# Designing a minibinder against thioredoxin

The target is thioredoxin.

Target sequence: MKLTAIKDSEFEREVLNAGGLVIANLWAPWSRPSRIALSILEQIGDRHAADLKIVTVNVDKNEKTAKDFGVNKIPTLLFFEGGKLVDRAHGISSLKYLEARINLLISAPASPAMIPQFQSP

Starting binder: DIKLKKLKKKQKKLRKKLRKQDKIADPLEDREEKLEKEGENPEELAEVQKKIKIVEQIISTLDNQAYEVLAKIKKQERKVELRKKGGINN

Backbone model:
């Protein structure tokens, strides 16, 4: 699955307003660990296309997202559920952990409880 | 701006070093893959994997330095832009 590259100006629409589970991958083409992480995320996207949206932000061209979320290392993955940041991961060592973490989030999403309103006589 | 020129020169040098490490890492990873598929030479596989770990450590250091320099460049570019707005004459 080809991952969607987004600009800083698209982050609110594509991540914060998207609903469900979204992963934003902050990366750069000059970084070999970033390229490896990108390849792994493409495979994960293929396996979880119905449950997961993955976007990428190239930090060479898009500084605002990294600043807003205090990202000082690449690759960094930001995990959003219902538009709220719920987790982050960085570095190559976290890639083995990544699929397990994603599977846990998919199987037990944090959703607001909805209590049906009963019409009172 | 002299500080911005120095930072961009450092960025160019760091990215060149990263490309050099890619040229070292690529054949090592190709060799590792071949040795893993053949399964015939565990001593050579261990040597290749040791070299890969050394290269990965070098790349990690250079990546951190390159990201720090990128952040400094962006900060300095904002400073230069503000000076241009403060000196508005053509």
């Amino acid at each position: 699955m080809k991952l969607t590259a987004i600009k800083d100006s698209e982050f609110e629409r594509e991540v914060l307003n998207a609903g469900g589970l979204v992963i934003a991958n902050l990366w750069a083409p000059w970084s070999r660990p970033s390229r490896i992480a990108l390849s792994i995320l493409e495979q994960i996207g293929d396996r979880h296309a119905a449950d997961l949206k993955i976007v990428t932000v190239n930090v060479d061209k898009n500084e605002k997202t990294a600043k807003d979320f205090g990202v000082n290392k690449i690759p960094t993955l930001l995990f959003f559920e219902g538009g709220k940041l719920v987790d982050r991961a960085h570095g190559i060592s976290s890639l083995k952990y990544l699929e397990a973490r994603i599977n846990l989030l998919i199987s037990a999403p944090a959703s607001p409880a909805m209590i049906p309103q009963f019409q009172s006589p | 701006d002299i500080k911005l020129k120095k930072l961009k020169k450092k960025q160019k040098k760091l990215r060149k070093k990263l490309r050099k490490q890619d040229k070292i890492a690529d054949p090592l990873e190709d060799r590792e893959e071949k040795l893993e598929k053949e399964g015939e030479n565990p001593e050579e596989l261990a040597e290749v994997q040791k070299k890969i770990k050394i290269v990965e450590q070098i790349i990690s250091t250079l990546d951190n330095q390159a990201y720090e320099v990128l952040a400094k460049i962006k900060k300095q570019e904002r400073k230069v832009e503000l000076r241009k707005k403060g000196g508005i004459n053509n």

All structures and binding outcomes described here come from a structure prediction model, not from measurement.

## 1. A71K

Binder A71, on helix 2, has no steady contact with the target. What happens when it becomes a long, positively charged lysine?

Prediction: The design outperforms the starting binder in silico and becomes the baseline, the design that further swaps build on. K71 only grazes target N72, too little contact to explain the gain.

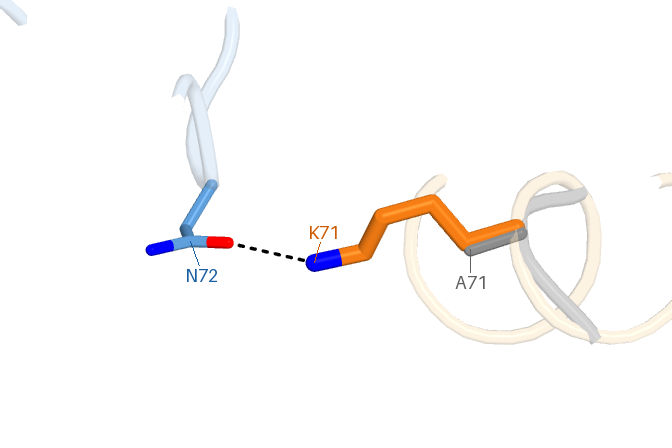
A71K beside target N72, with the old side chain in gray, the new one in orange and the target in blue. Dashes in these pictures mark polar contacts in a single prediction; the discussion ignores those that don't recur across predictions.

## 2. Y67F

Binder Y67, on helix 2, rests against target V59, N72, K73 and I74 and hydrogen-bonds to the backbone of V71. What does removing its hydroxyl do?

Prediction: The modelled interface holds steady, and the baseline keeps Y67. F67 loses the hydrogen bond but touches the same residues, suggesting that the ring does most of the work on this loop.

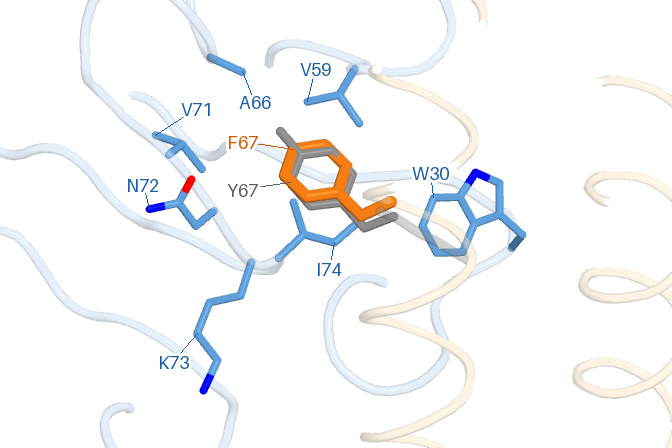
Y67F among target V59, V71, N72, K73 and I74.

## 3. E29D and I59L

Binder E29, on helix 1, forms a salt bridge with target R32, while binder I59, on helix 2, lies against target R32 and P33. How do a shorter acid and a differently branched hydrophobic residue fare together?

Prediction: The modelled interface deteriorates sharply, and both swaps are dropped. D29 keeps the salt bridge, and L59 touches target R32 but no longer P33. Poorer packing on the proline may contribute, though the effects of the swaps cannot be separated.

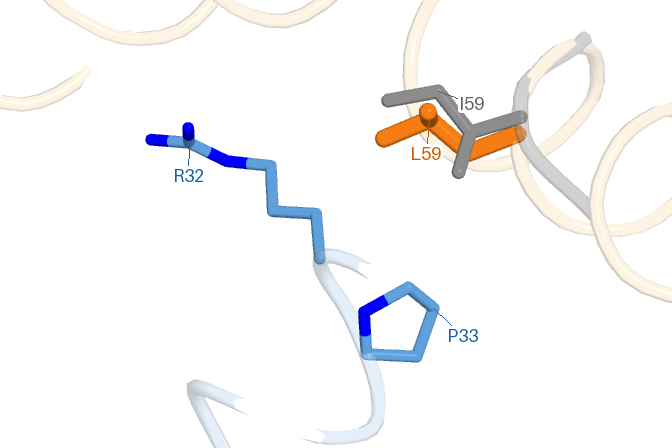
I59L with target R32 and P33.

## 4. R15W and L18Q

On helix 1, binder R15 and L18 both touch target W30, and R15 also pairs with target D60. What follows from a bulky aromatic at 15 and a polar amide at 18?

Prediction: The pair is expected to reduce affinity greatly and is discarded. The binder adopts a different pose, with W15 on target L85, V86, D87 and R88, and Q18 on target H90. Changing both neighbors of W30 probably undermines the original site.

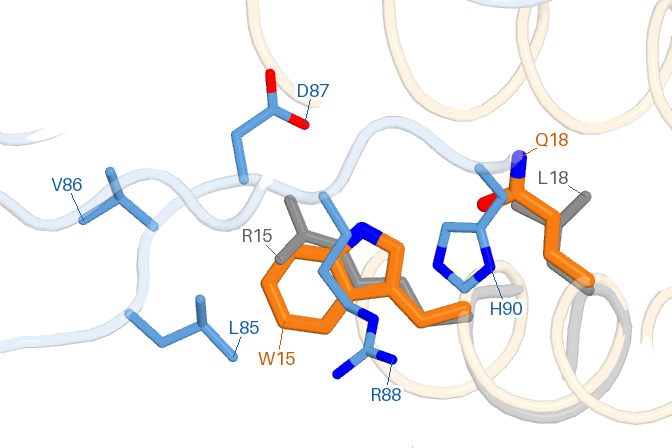
R15W and L18Q near target L85 to R88 and H90, with the old binder overlaid on the new pose.

## 5. A66I

The methyl group of binder A66, on helix 2, sits against target W30. How does a larger hydrophobic side chain do here?

Prediction: This design underperforms in silico by a wide margin, so A66 stays. I66 still touches W30, and binder R78 is no longer near the like-charged target K67. Neither observation explains the loss, but isoleucine may be too bulky for the tryptophan to settle closely against the helix.

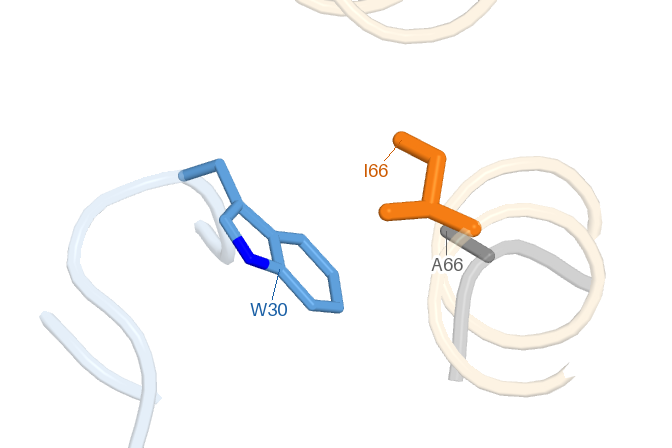
A66I against target W30.

## 6. A66Q and K71H

Binder A66 contacts target W30, and binder K71 brushes target N72. What if they become glutamine and histidine?

Prediction: The modelled interface deteriorates severely, and the baseline stands. The binder can no longer be placed reliably, so there are no new contacts to read. Crowding at 66 would fit both this design and A66I, although K71H may share responsibility.

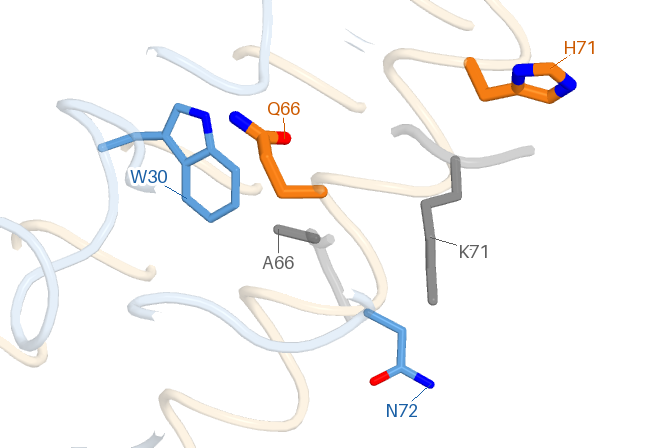
A66Q and K71H with target W30 and N72.

## 7. R15F and L70V

Binder R15 meets target W30 and D60, while binder L70, on helix 2, covers target V59 and D60. What comes of an uncharged ring at 15 and a shorter side chain at 70?

Prediction: Expected affinity is about the same, and neither swap is kept. F15 lies on W30, and V70 touches W30 and D60. Binder Y67 also reaches W30, and binder R78 is no longer close to target K67. Either the salt bridge from R15 is dispensable or these changes offset its loss.

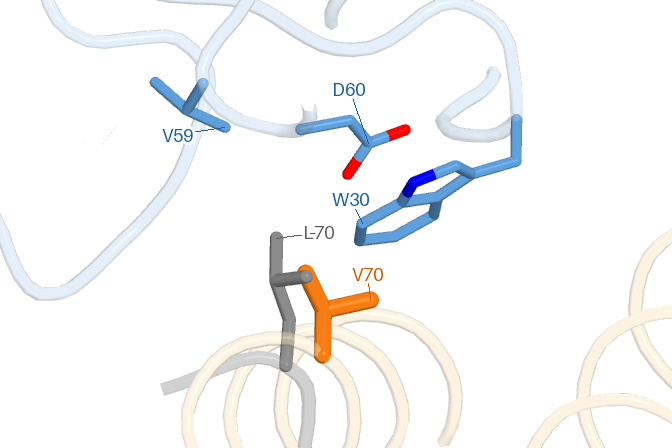
L70V among target W30, V59 and D60.

## 8. R15Y and E29Y

Binder R15 leans on target W30 and pairs with target D60, and binder E29 pairs with target R32. What does tyrosine do in place of both charges?

Prediction: In silico, the design underperforms heavily and is set aside. Y15 packs against W30 and hydrogen-bonds to it, while Y29 touches R32 without a salt bridge. Since design 7 tolerates a ring at 15, losing the acid at 29 is the likelier cause, though it is not tested alone.

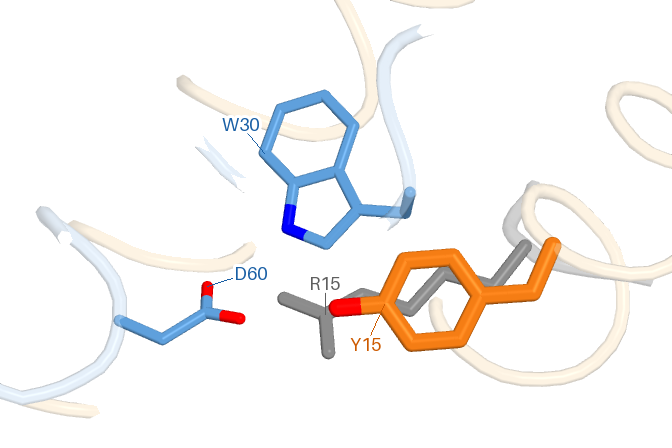
R15Y with target W30 and D60.

## 9. R15H and D63N

Binder R15 contacts target W30 and D60. Binder D63, on helix 2, touches target S31 and hydrogen-bonds to it. How do histidine at 15 and a neutral amide at 63 compare?

Prediction: The modelled interface improves, and both swaps join K71 in the new baseline. H15 keeps the W30 contact without the salt bridge. N63 retains the bond to S31, touches target P33 and hydrogen-bonds to the backbone of target I74. Unlike aspartate, asparagine can donate a side-chain hydrogen bond, a plausible advantage here, but the gain belongs to the pair.

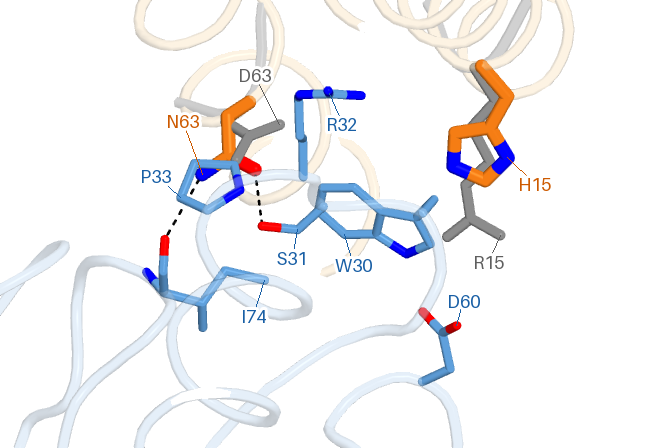
D63N and R15H with target W30, S31, P33, D60 and I74.

## 10. N63E

Binder N63 hydrogen-bonds to target S31 and the I74 backbone while touching P33. What does a longer, acidic side chain do in this spot?

Prediction: The swap is expected to reduce affinity, so N63 remains. The glutamate touches target W30, S31 and P33 and bonds to S31 and the R32 backbone, but no longer to I74. Binder Y67 gains contact with W30, while binder L18 loses it and binder I59 leaves R32 and P33. The extra length seems to disturb the surrounding packing.

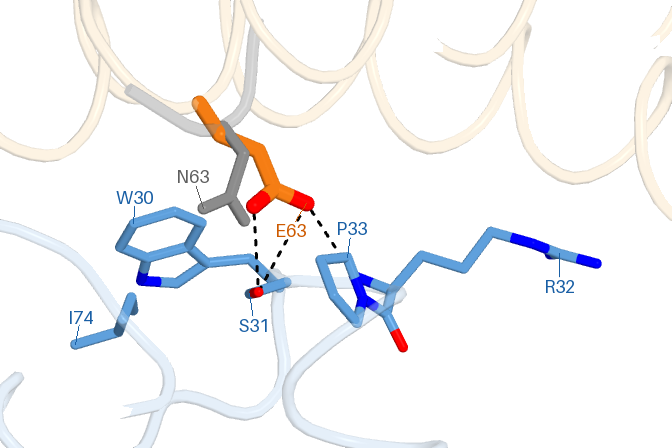
N63E among target W30, S31, R32, P33 and I74.

## 11. N64D and K74N

On helix 2, binder N64 has no lasting target contact, whereas binder K74 hydrogen-bonds to the backbone of target D60 and touches target E63. What results from adding an acid and replacing the lysine with a short amide?

Prediction: The design performs on par with the baseline in silico and is not adopted. D64 makes no steady contact. N74 touches target E63 but lacks the backbone bond, and binder L70 loses target D60. These D60 contacts appear to matter little.

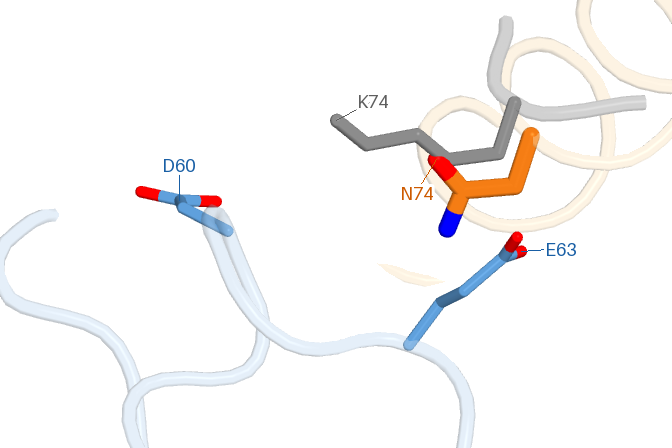
K74N with target D60 and E63.

## 12. D30A and Y67F

Binder D30, on helix 1, has no regular partner on the target. Binder Y67 contacts target V59 and the loop from V71 to I74. What happens without the acid and the hydroxyl?

Prediction: Little changes in the modelled interface, and the baseline carries on. A30 stays out of contact, and F67 keeps the ring's packing without the bond to V71, again suggesting that the hydroxyl is optional.

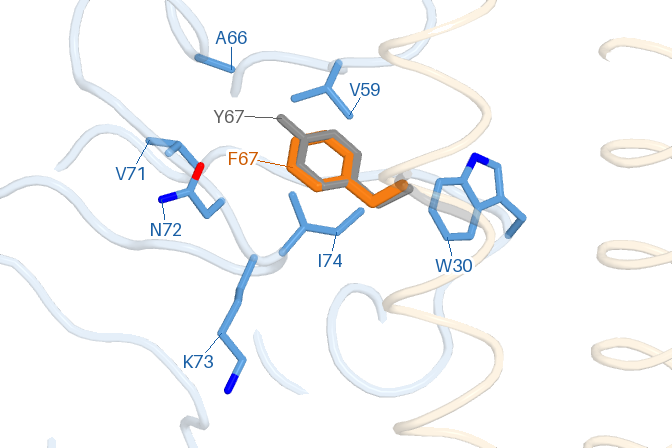
Y67F beside target V59 and V71 to I74.

## 13. K10E

Binder K10, on helix 1, makes no steady target contact. What does reversing its charge do?

Prediction: The swap is expected to leave affinity roughly unchanged, and K10 is retained. E10 finds no partner either, so this charge is probably too far from the target to count.

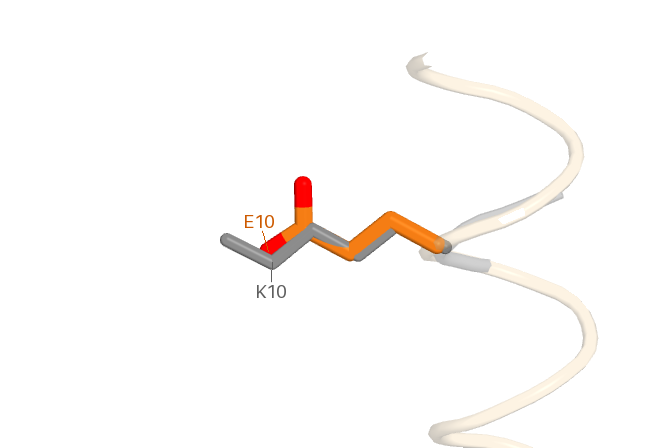
K10E, with no target residue near enough to draw.

## 14. I2L and N89P

Binder I2 and N89 lie at opposite ends of the chain, neither in steady contact with the target. How do leucine and proline fare there?

Prediction: The design roughly matches the baseline in silico, and neither swap goes forward. Both residues remain off the interface. Proline can break a helix, but so near the terminus it probably has little to disrupt.

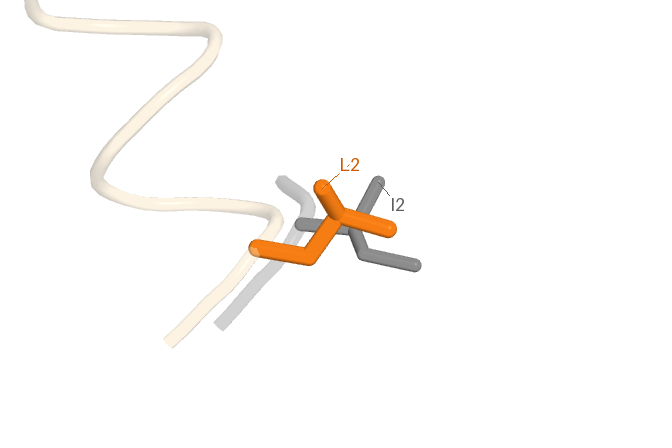
I2L, with no target residue close enough to show.

## 15. Y67F and K74N

Binder Y67 and K74 hydrogen-bond to the backbones of target V71 and D60, respectively, besides packing nearby. What if both are swapped at once?

Prediction: The modelled interface neither improves nor deteriorates appreciably, leaving the baseline in place. F67 keeps its packing and N74 touches target E63, but both backbone bonds disappear. Binder K71 gains a hydrogen bond to target N72, which may compensate in part.

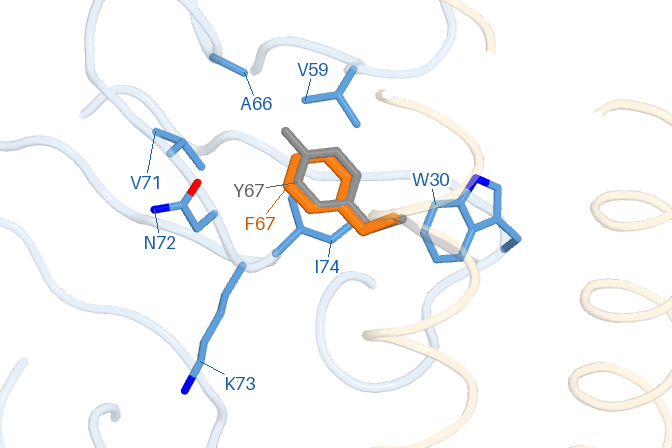
Y67F with target V59, V71, N72, K73 and I74.

## 16. D26E

Binder D26, on helix 1, forms a salt bridge with target R32. What happens when the same charge sits on a longer side chain?

Prediction: The design underperforms in silico, so D26 is kept. E26 still pairs with R32, so the contacts alone do not explain the result. The shorter, less flexible aspartate may hold the arginine in a more favorable position.

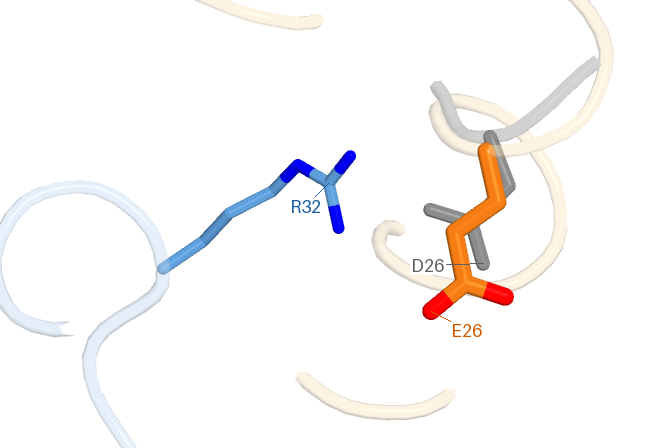
D26E with target R32.

## 17. Y67F and K72Q

Binder Y67 lies against target V59 and the V71 to I74 loop, while binder K72, also on helix 2, has no steady contact. What does phenylalanine do alongside a neutral residue at 72?

Prediction: Expected affinity stays about level, and the baseline is unchanged. F67 packs as the tyrosine does, minus the backbone bond, and Q72 finds no partner. Binder K71 hydrogen-bonds to target N72, evidently without a net benefit.

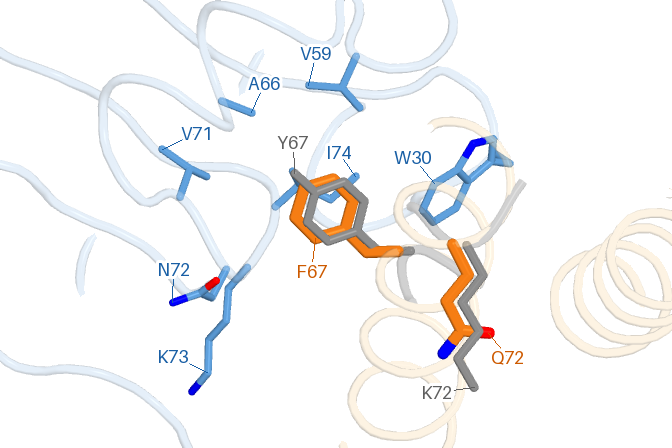
Y67F and K72Q with target V59 and V71 to I74.

## 18. I54A

Binder I54, on helix 2, has no persistent target contact. What does trimming it to alanine do?

Prediction: The modelled interface is essentially unaffected, and I54 stays. A54 also makes no contact, which suggests that bulk here is not needed to present the binding face.

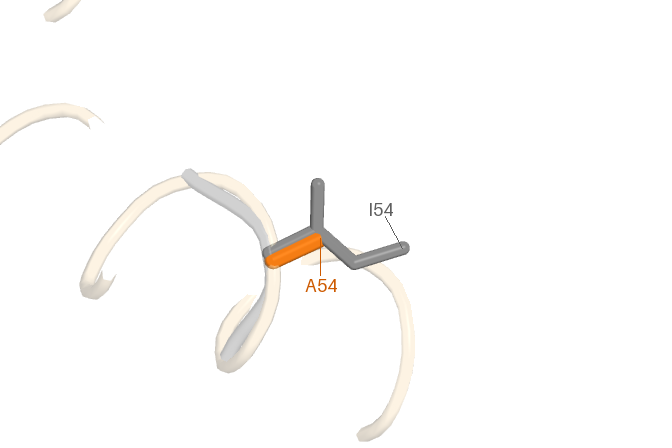
I54A, with no target residue within drawing range.

## 19. L18F

Binder L18, on helix 1, rests on target W30. How does an aromatic ring fare against that tryptophan?

Prediction: A large reduction in affinity is expected, and the swap is rejected. F18 touches target S31 as well as W30, so lost contact is not the explanation. The larger, rigid ring may fit poorly beside the tryptophan.

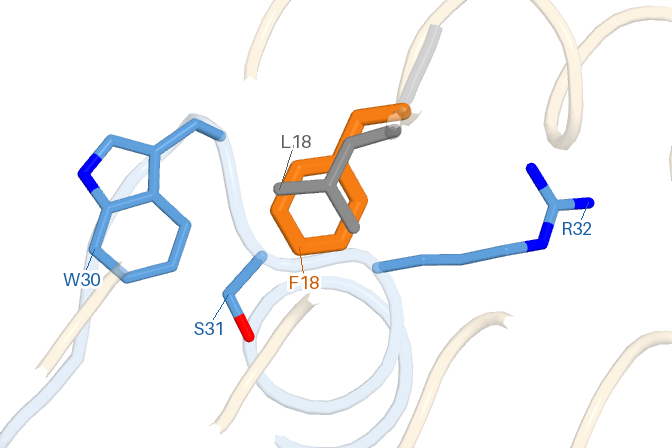
L18F with target W30, S31 and R32.

## The final design

Design 9 is the best overall. It carries R15H, D63N and A71K, outperforms the starting binder in silico, and has a confidently predicted interface.

Final binder: DIKLKKLKKKQKKLHKKLRKQDKIADPLEDREEKLEKEGENPEELAEVQKKIKIVEQIISTLNNQAYEVLKKIKKQERKVELRKKGGINN

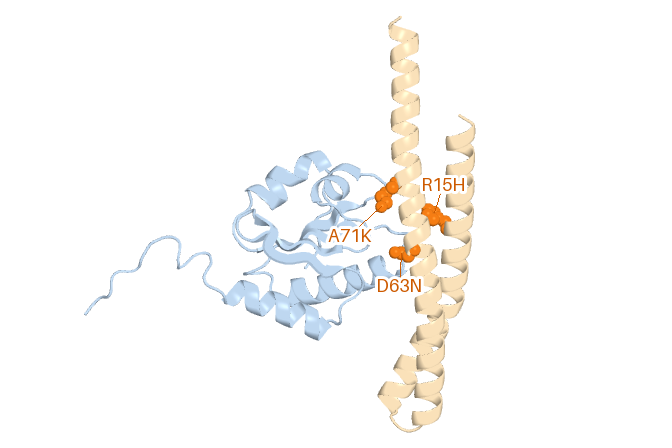
The final complex, with the target in pale blue, the binder in pale orange and the side chains from R15H, D63N and A71K as orange spheres.

## What thioredoxin wants from a binder

Around target W30, the predictions favor a close fit of modest nonpolar side chains: leucine at binder position 18 and alanine at 66. Position 15 appears more adaptable, with histidine in the final design and no clear need for a salt bridge to target D60.

At target R32 and R35, the favored designs present acids at binder positions 22, 26 and 29, with binder I59 against target R32 and P33. Aspartate is preferred to glutamate at 26. The case for E29 and I59 rests on combined swaps, and D22 is untested.

Between target S31 and the I74 backbone, the predictions favor a short, neutral amide at binder 63, though its gain comes together with H15. Binder 67 covers target V59 and the V71 to I74 loop about equally well with tyrosine or phenylalanine, and lysine is favored over alanine at binder 71 for reasons the contacts leave open.

The predictions argue against extra bulk at binder 18 or 66 and against glutamate at 26 or 63. They also suggest caution in changing 29 and 59. At this site, a swap that keeps a contact, or even adds one, can still lower predicted affinity.